A nanobody against a Dermabacter DUF2087 protein

An arginine flanked by leucines and an acidic neighbour projects from a helix of the target, a DUF2087 domain-containing protein from Dermabacter. The nanobody covers this helix and nearby loops. Structures and binding effects here are all computed, judged from a predicted model of the interface without any measurement.

Target: MTATAHARNTDPHTSHEAAATVKVTRNRLALLTFIKTSMPRQFTDKQLVAAYTKAQGRPGVPEQAESGIRTRRKELADANLLHNIGTVRNGRRPEQLWEVAA

Starting nanobody: QVQLQESGGGLVQAGGSLRLSCAASGTIDSNSVMGWYRQAPGKEREFVATILTGTLKEYADSVKGRFTISRDNAKNTVYLQMNSLKPEDTAVYYCAVYMLRRGRVPTFEEYWGQGTQVTVSS

Modelled complex:
Amino acid sequence: MTATAHARNTDPHTSHEAAATVKVTRNRLALLTFIKTSMPRQFTDKQLVAAYTKAQGRPGVPEQAESGIRTRRKELADANLLHNIGTVRNGRRPEQLWEVAA
Amino acid sequence: QVQLQESGGGLVQAGGSLRLSCAASGTIDSNSVMGWYRQAPGKEREFVATILTGTLKEYADSVKGRFTISRDNAKNTVYLQMNSLKPEDTAVYYCAVYMLRRGRVPTFEEYWGQGTQVTVSS
């Protein structure tokens, strides 16, 4: 044993930055899982926000504000876990259409 | 369930490099997040880096440009390459795995290793 691991305390001894990062990590993980299990193969941000907001509060679906959901989706896309596959017309403005990367 | 085994810690001079490894045993969800945290004596545990699946990486501001997280999904192993080490990097480094385990009731699971000591001398 070359290391001392005396305390595994995540709450009272966790920095503000570490706690915020854990929350974002959990929210991003939850969103990716929700997309893979509960969304149609192709979807828009409006559809994702609506579906997630309806489901949030269930186990594994923590509450996220609409802006948080959109930010997490962008992060997943920037990391190539979601692909933009075009646009759809939904009202006056076209919306980006997303799907899980293969 | 999941067990984590860290390795690669030690004593190194300022400016030096170390590479930490953490192998996970057991079943890891394809959407898992692996990461590194650290805690110096008498201080709060702080975030170092995370990687989602194998591509989405995040770093604490204090380590950006010096540390690189990577993951070998075939080996269920996460790595932390630490370059340009400073005395302020001295801490016990903990490997962590976060996953949303699917089942009858989906459950967030959080696993931690025992930690490995990194000591950076001036």

Numbering is sequential along each chain, not an antibody scheme. Each trial makes a swap in the working design, the best binder so far, and is compared with it.

Trial 1 is L52H in CDR2, where the leucine rests against target Arg28, Leu32 and Leu81. Predicted binding is stronger, and the swap is kept. His52 still touches target Arg28 and Leu32. A ring with polar nitrogens may suit the arginine better than a purely greasy side chain, though no new hydrogen bond appears here.

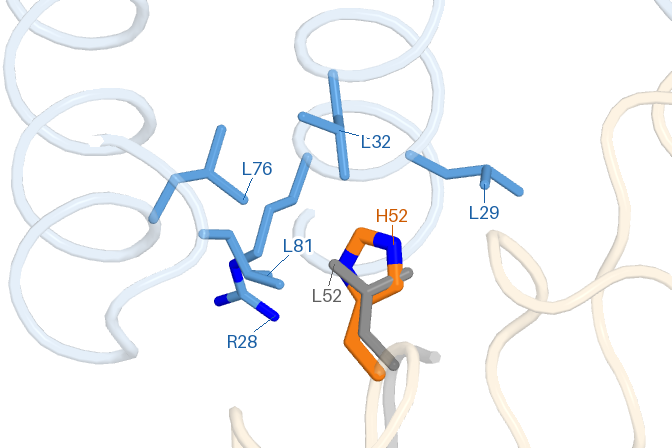
L52H near target Arg28, Leu32 and Leu81, with the old side chain gray, the new one orange and target residues blue. Only one of the repeated predictions is pictured each time, with dashes for its possible hydrogen bonds; some don't hold up in repeat predictions, and the text doesn't count them.

Trial 2 is N31F in CDR1. The asparagine touches target Leu32 and hydrogen-bonds to target Thr33. The variant is predicted to bind worse. Phe31 lies against target Lys36 instead, and binder His52 also leaves target Leu32. The ring is probably too bulky for the spot the small amide occupies.

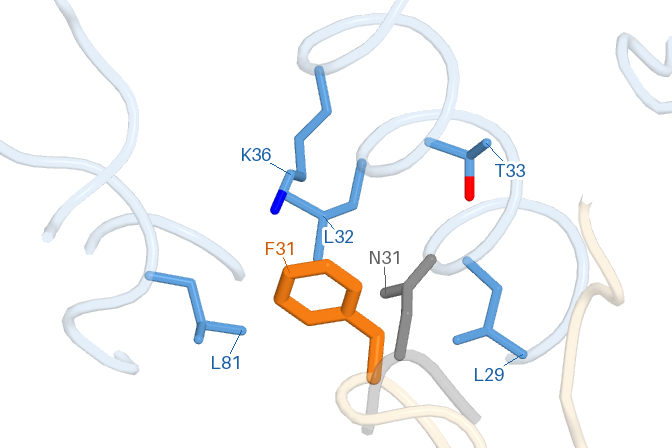
N31F with target Leu32, Thr33 and Lys36.

Trial 3 is F108L in CDR3, replacing a ring that contacts target Arg26, Leu29, Ala30, Gly60 and Pro62. Predicted binding is greatly reduced. The model no longer places the nanobody reliably, so there are no new contacts to read. The broad ring may be needed to span the helix and the adjoining loop.

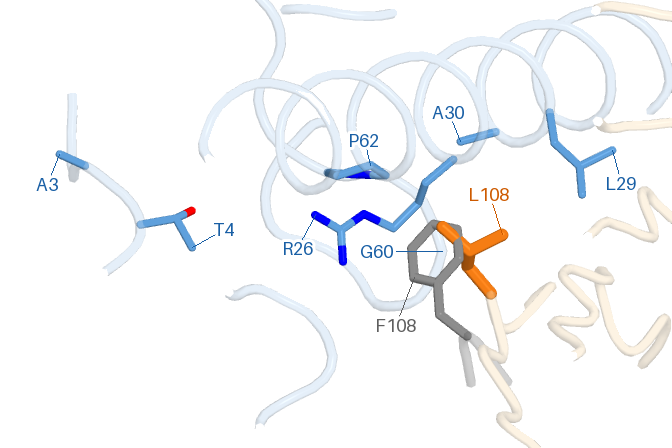
F108L with target Arg26, Leu29, Ala30, Gly60 and Pro62.

Trial 4 is L100Y in CDR3, where the leucine meets target Leu29, Thr33 and Gly60. This is a better predicted binder and becomes the working design. Tyr100 covers target Leu29, Ala30 and Gly60 and hydrogen-bonds to the Gly60 backbone. The nanobody shifts: its Tyr37 and His52 gain hydrogen bonds to target Thr21 and Arg28 respectively, while its Glu58 loses a salt bridge to that arginine. Tyrosine plausibly suits a place where a nonpolar helix face borders exposed loop backbone.

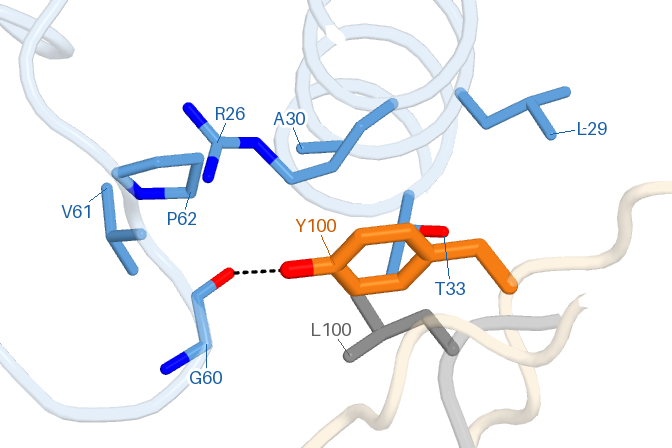
L100Y with target Leu29, Ala30, Thr33 and Gly60.

Trial 5 is R102L in CDR3, at an arginine that only grazes target Lys36. Predicted binding is essentially unchanged, and the swap is not kept. Leu102 settles against target Thr33, but neither this contact nor removing a positive charge near the lysine seems to count for much.

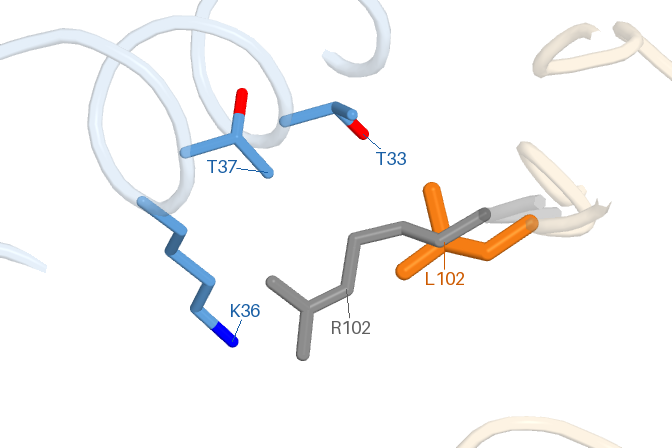
R102L with target Thr33, Lys36 and Thr37.

Trial 6 is Y98F in CDR3, where the tyrosine sits on target Val22 and Thr25. The swap is predicted to be helpful and is carried forward. Phe98 keeps both contacts, and binder Glu58 regains its salt bridge to target Arg28. The hydroxyl has no evident target partner, so removing it may avoid the cost of burying a polar group.

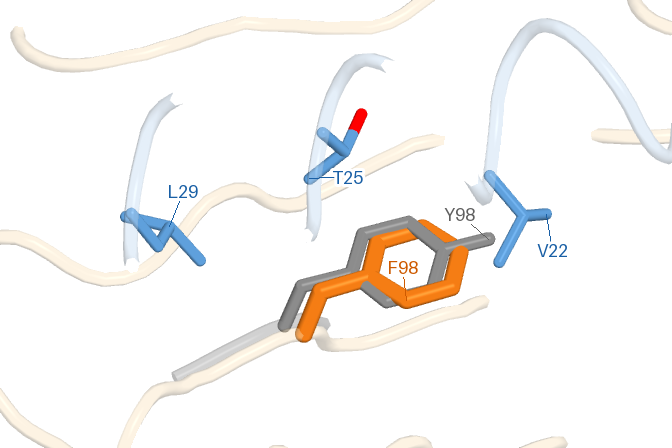
Y98F with target Val22, Thr25 and Leu29.

Trial 7 is T53I in CDR2. The threonine hydrogen-bonds to the backbone of target Ala79 and touches target Leu81. Predicted binding is weaker. Ile53 finds no lasting contact, and binder His52 and Thr55 lose their hydrogen bonds to target Arg28 and Asp78 respectively. Isoleucine has no hydroxyl, and its loss probably loosens this whole stretch of the loop.

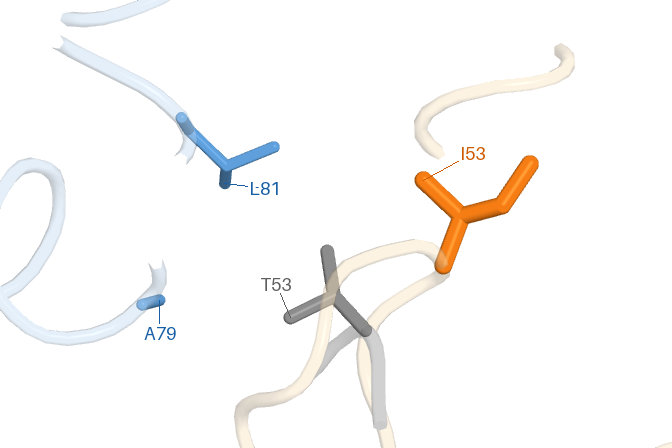
T53I with target Ala79 and Leu81.

Trial 8 is T107P in CDR3, at a threonine with no stable target contact. The swap is predicted to be harmful. Pro107 just brushes target Gly60, while binder Thr53 and Thr55 lose their hydrogen bonds to the target backbone. Proline restricts the backbone, so it may reshape CDR3 enough to tilt the nanobody.

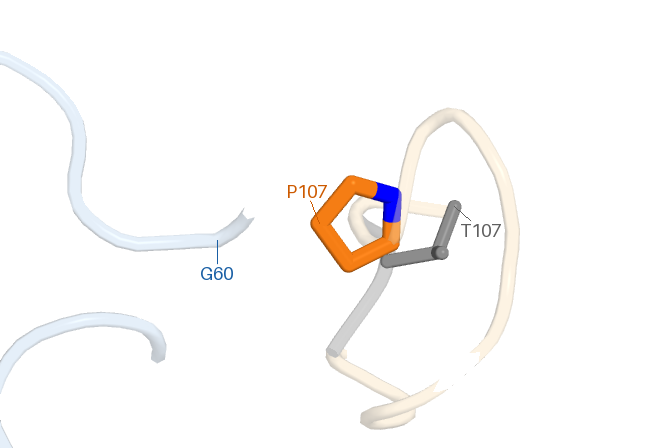
T107P with target Gly60.

Trial 9 is Y111R, at a CDR3 tyrosine that also has no consistent partner on the target. The result is a poorer predicted binder. Arg111 finds none either, but CDR2 rearranges: binder Thr55 gains hydrogen bonds to target Ala79 and Asn80, while binder His52 and Thr53 lose theirs. Contacts at the swapped position do not explain this.

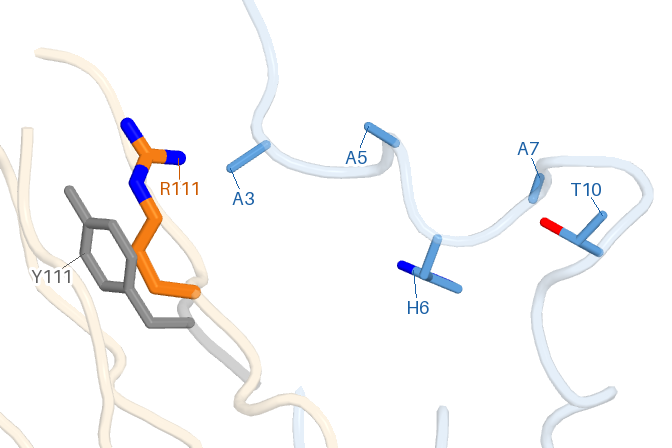
Y111R with target Ala3, Ala5, His6, Ala7 and Thr10.

Trial 10 is Y100F. The tyrosine lies over target Leu29, Ala30 and Gly60, with a hydrogen bond to the Gly60 backbone. The variant is predicted to bind much worse. Phe100 touches the same residues without that bond, and binder Thr53 and Thr55 lose their own bonds to the target. Only the hydroxyl differs, which suggests that it helps set the pose. The same deletion helps at binder position 98, so a hydroxyl's worth appears to depend on having a partner.

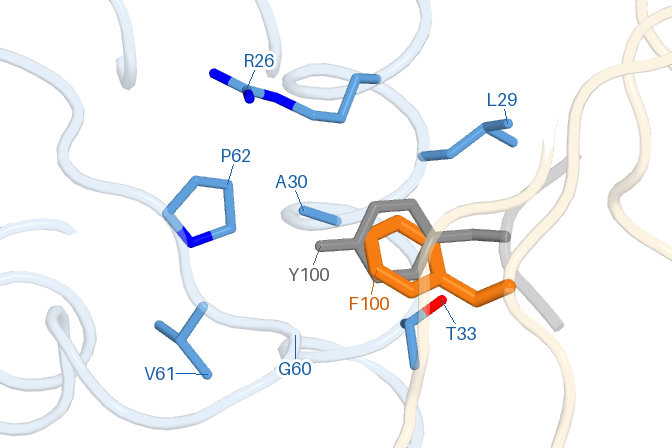
Y100F with target Leu29, Ala30 and Gly60.

Trial 11 is L56I in CDR2, where the leucine touches target Arg28, Glu75 and Ala79. Predicted binding is far weaker. Ile56 keeps the latter two but misses the arginine, and binder His52 and Thr53 both leave target Leu81. The side chains are equal in size, so shape is the likely cause: isoleucine branches closer to the backbone.

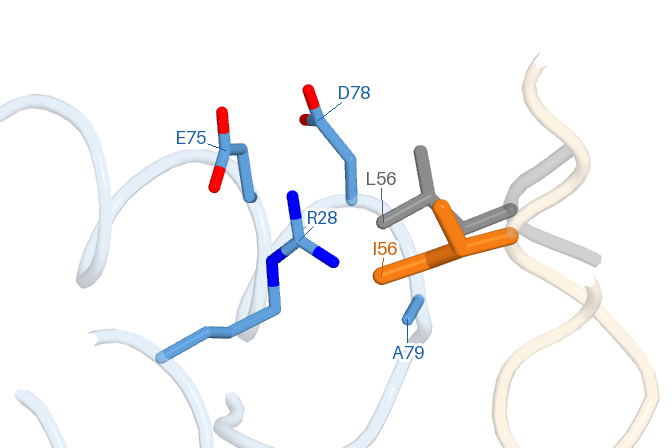
L56I with target Arg28, Glu75 and Ala79.

Trial 12 is F98L, removing the CDR3 ring from target Val22 and Thr25. The swap is predicted to be very harmful. Leu98 contacts target Thr25, Arg26 and Leu29 as the nanobody shifts, and binder Tyr37 loses its hydrogen bond to target Thr21. Taken with the tyrosine result, this suggests the position needs a full ring, preferably without a polar tip.

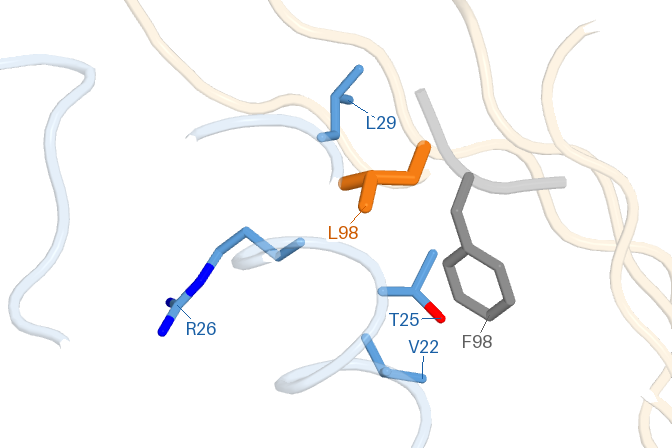
F98L with target Val22, Thr25, Arg26 and Leu29.

Trial 13 is G54D, at a CDR2 glycine with no regular target contact. Predicted binding is improved, and the swap joins the working design. Asp54 makes no steady contact either, although neighbouring Thr53 now also rests on target Ala79. The aspartate may steady the loop, but the contacts give no direct explanation.

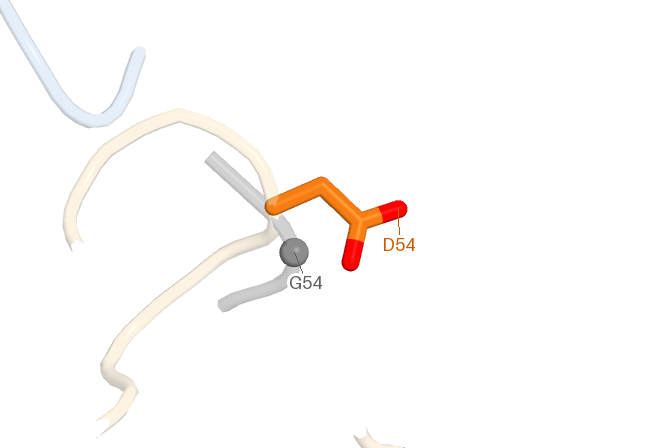
G54D, with no target residue near enough to draw.

Trial 14 is F108L again, now in a design where the ring touches target Val22 and Arg26. It is predicted to bind worse. Leu108 reaches target Arg26, Leu29, Ala30 and Pro62, with a backbone hydrogen bond involving the arginine, and binder Glu110 forms a salt bridge to it. However, binder Asn31 and Val33 lose helix contacts and binder His52 loses its bond to target Arg28. The smaller side chain may gain its contacts by pulling the rest out of place.

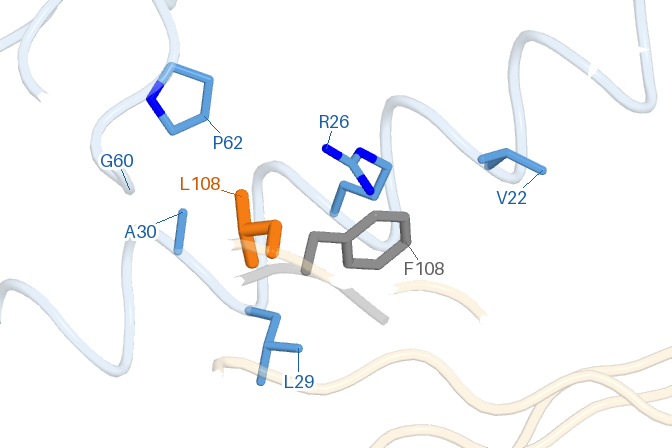
F108L with target Val22, Arg26, Leu29, Ala30 and Pro62.

Trial 15 is S32Y in CDR1, at a serine that skims target Leu29. The swap is predicted to be harmless but brings no gain, and is left out. Tyr32 makes the same faint contact, so its extra bulk probably points away from the interface.

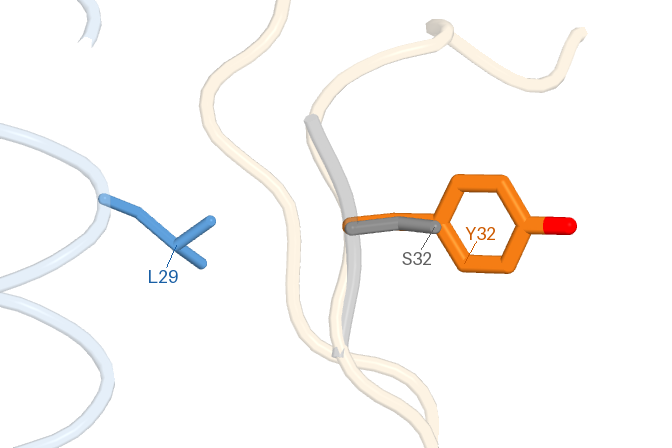
S32Y with target Leu29.

Trial 16 is E58G in CDR2. By now the glutamate has no salt bridge and sits near the like charge of target Glu75. Predicted binding is about the same, so Glu58 stays. Gly58 has no steady target contact, suggesting that the nearby like charge costs little.

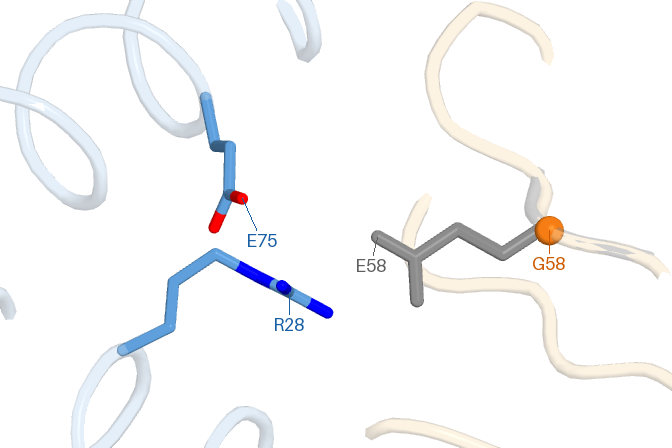
E58G with target Arg28 and Glu75.

Trial 17 is S32A, again at the serine that lightly touches target Leu29. Predicted binding is unchanged, and the serine is retained. Ala32 loses even that contact. With large and small replacements both tolerated, the position appears peripheral.

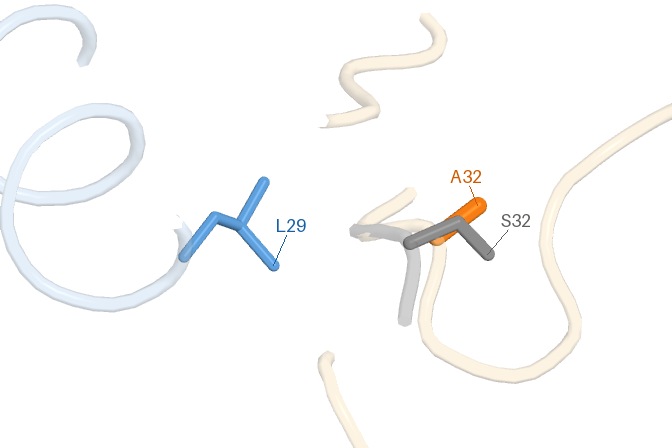
S32A with target Leu29.

The best design overall carries L52H+G54D+Y98F+L100Y. It is predicted to bind far better than the start, with a confidently modelled interface.

Final nanobody: QVQLQESGGGLVQAGGSLRLSCAASGTIDSNSVMGWYRQAPGKEREFVATIHTDTLKEYADSVKGRFTISRDNAKNTVYLQMNSLKPEDTAVYYCAVFMYRRGRVPTFEEYWGQGTQVTVSS

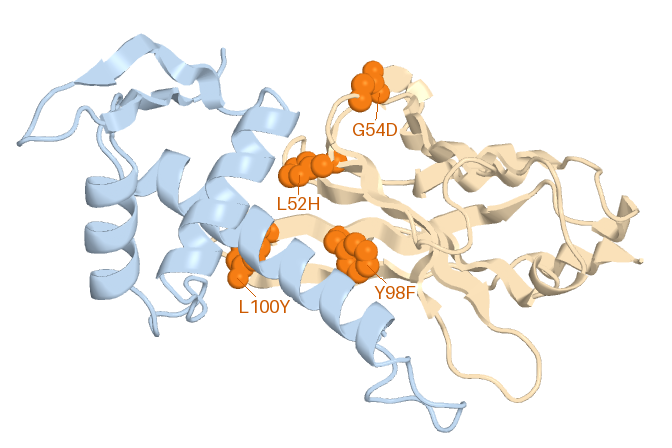
The final complex, with the target pale blue, the binder pale orange and side chains that differ from the start as orange spheres.

The predictions favor aromatic CDR3 side chains along the target helix. Binder position 98 does best with phenylalanine over target Val22 and Thr25, and position 108 with phenylalanine beside target Arg26. Position 100 prefers tyrosine over target Leu29, Ala30 and Gly60. Its hydroxyl appears important, although the bond to Gly60 is not evident in the final model.

Around target Arg28 and residues 75 to 81, the predictions favor a precisely shaped CDR2: histidine at 52 to bond with the arginine, leucine at 56 to lie against it, and threonine at 53 to bond with the target backbone. Aspartate at 54 helps for unclear reasons. Binder Thr55 adds bonds to the target backbone, and framework Tyr37, Glu44, Arg45 and Phe47 hold target residues between 13 and 22, though none of these is tested.

Binder positions 32, 58 and 102 tolerate the swaps tried. The predictions argue against leucine at 98 or 108, phenylalanine at 31 or 100, isoleucine at 53 or 56, proline at 107 and arginine at 111. Many of these swaps also cost CDR2 its contacts, so a new local contact should be weighed against what is lost across the interface.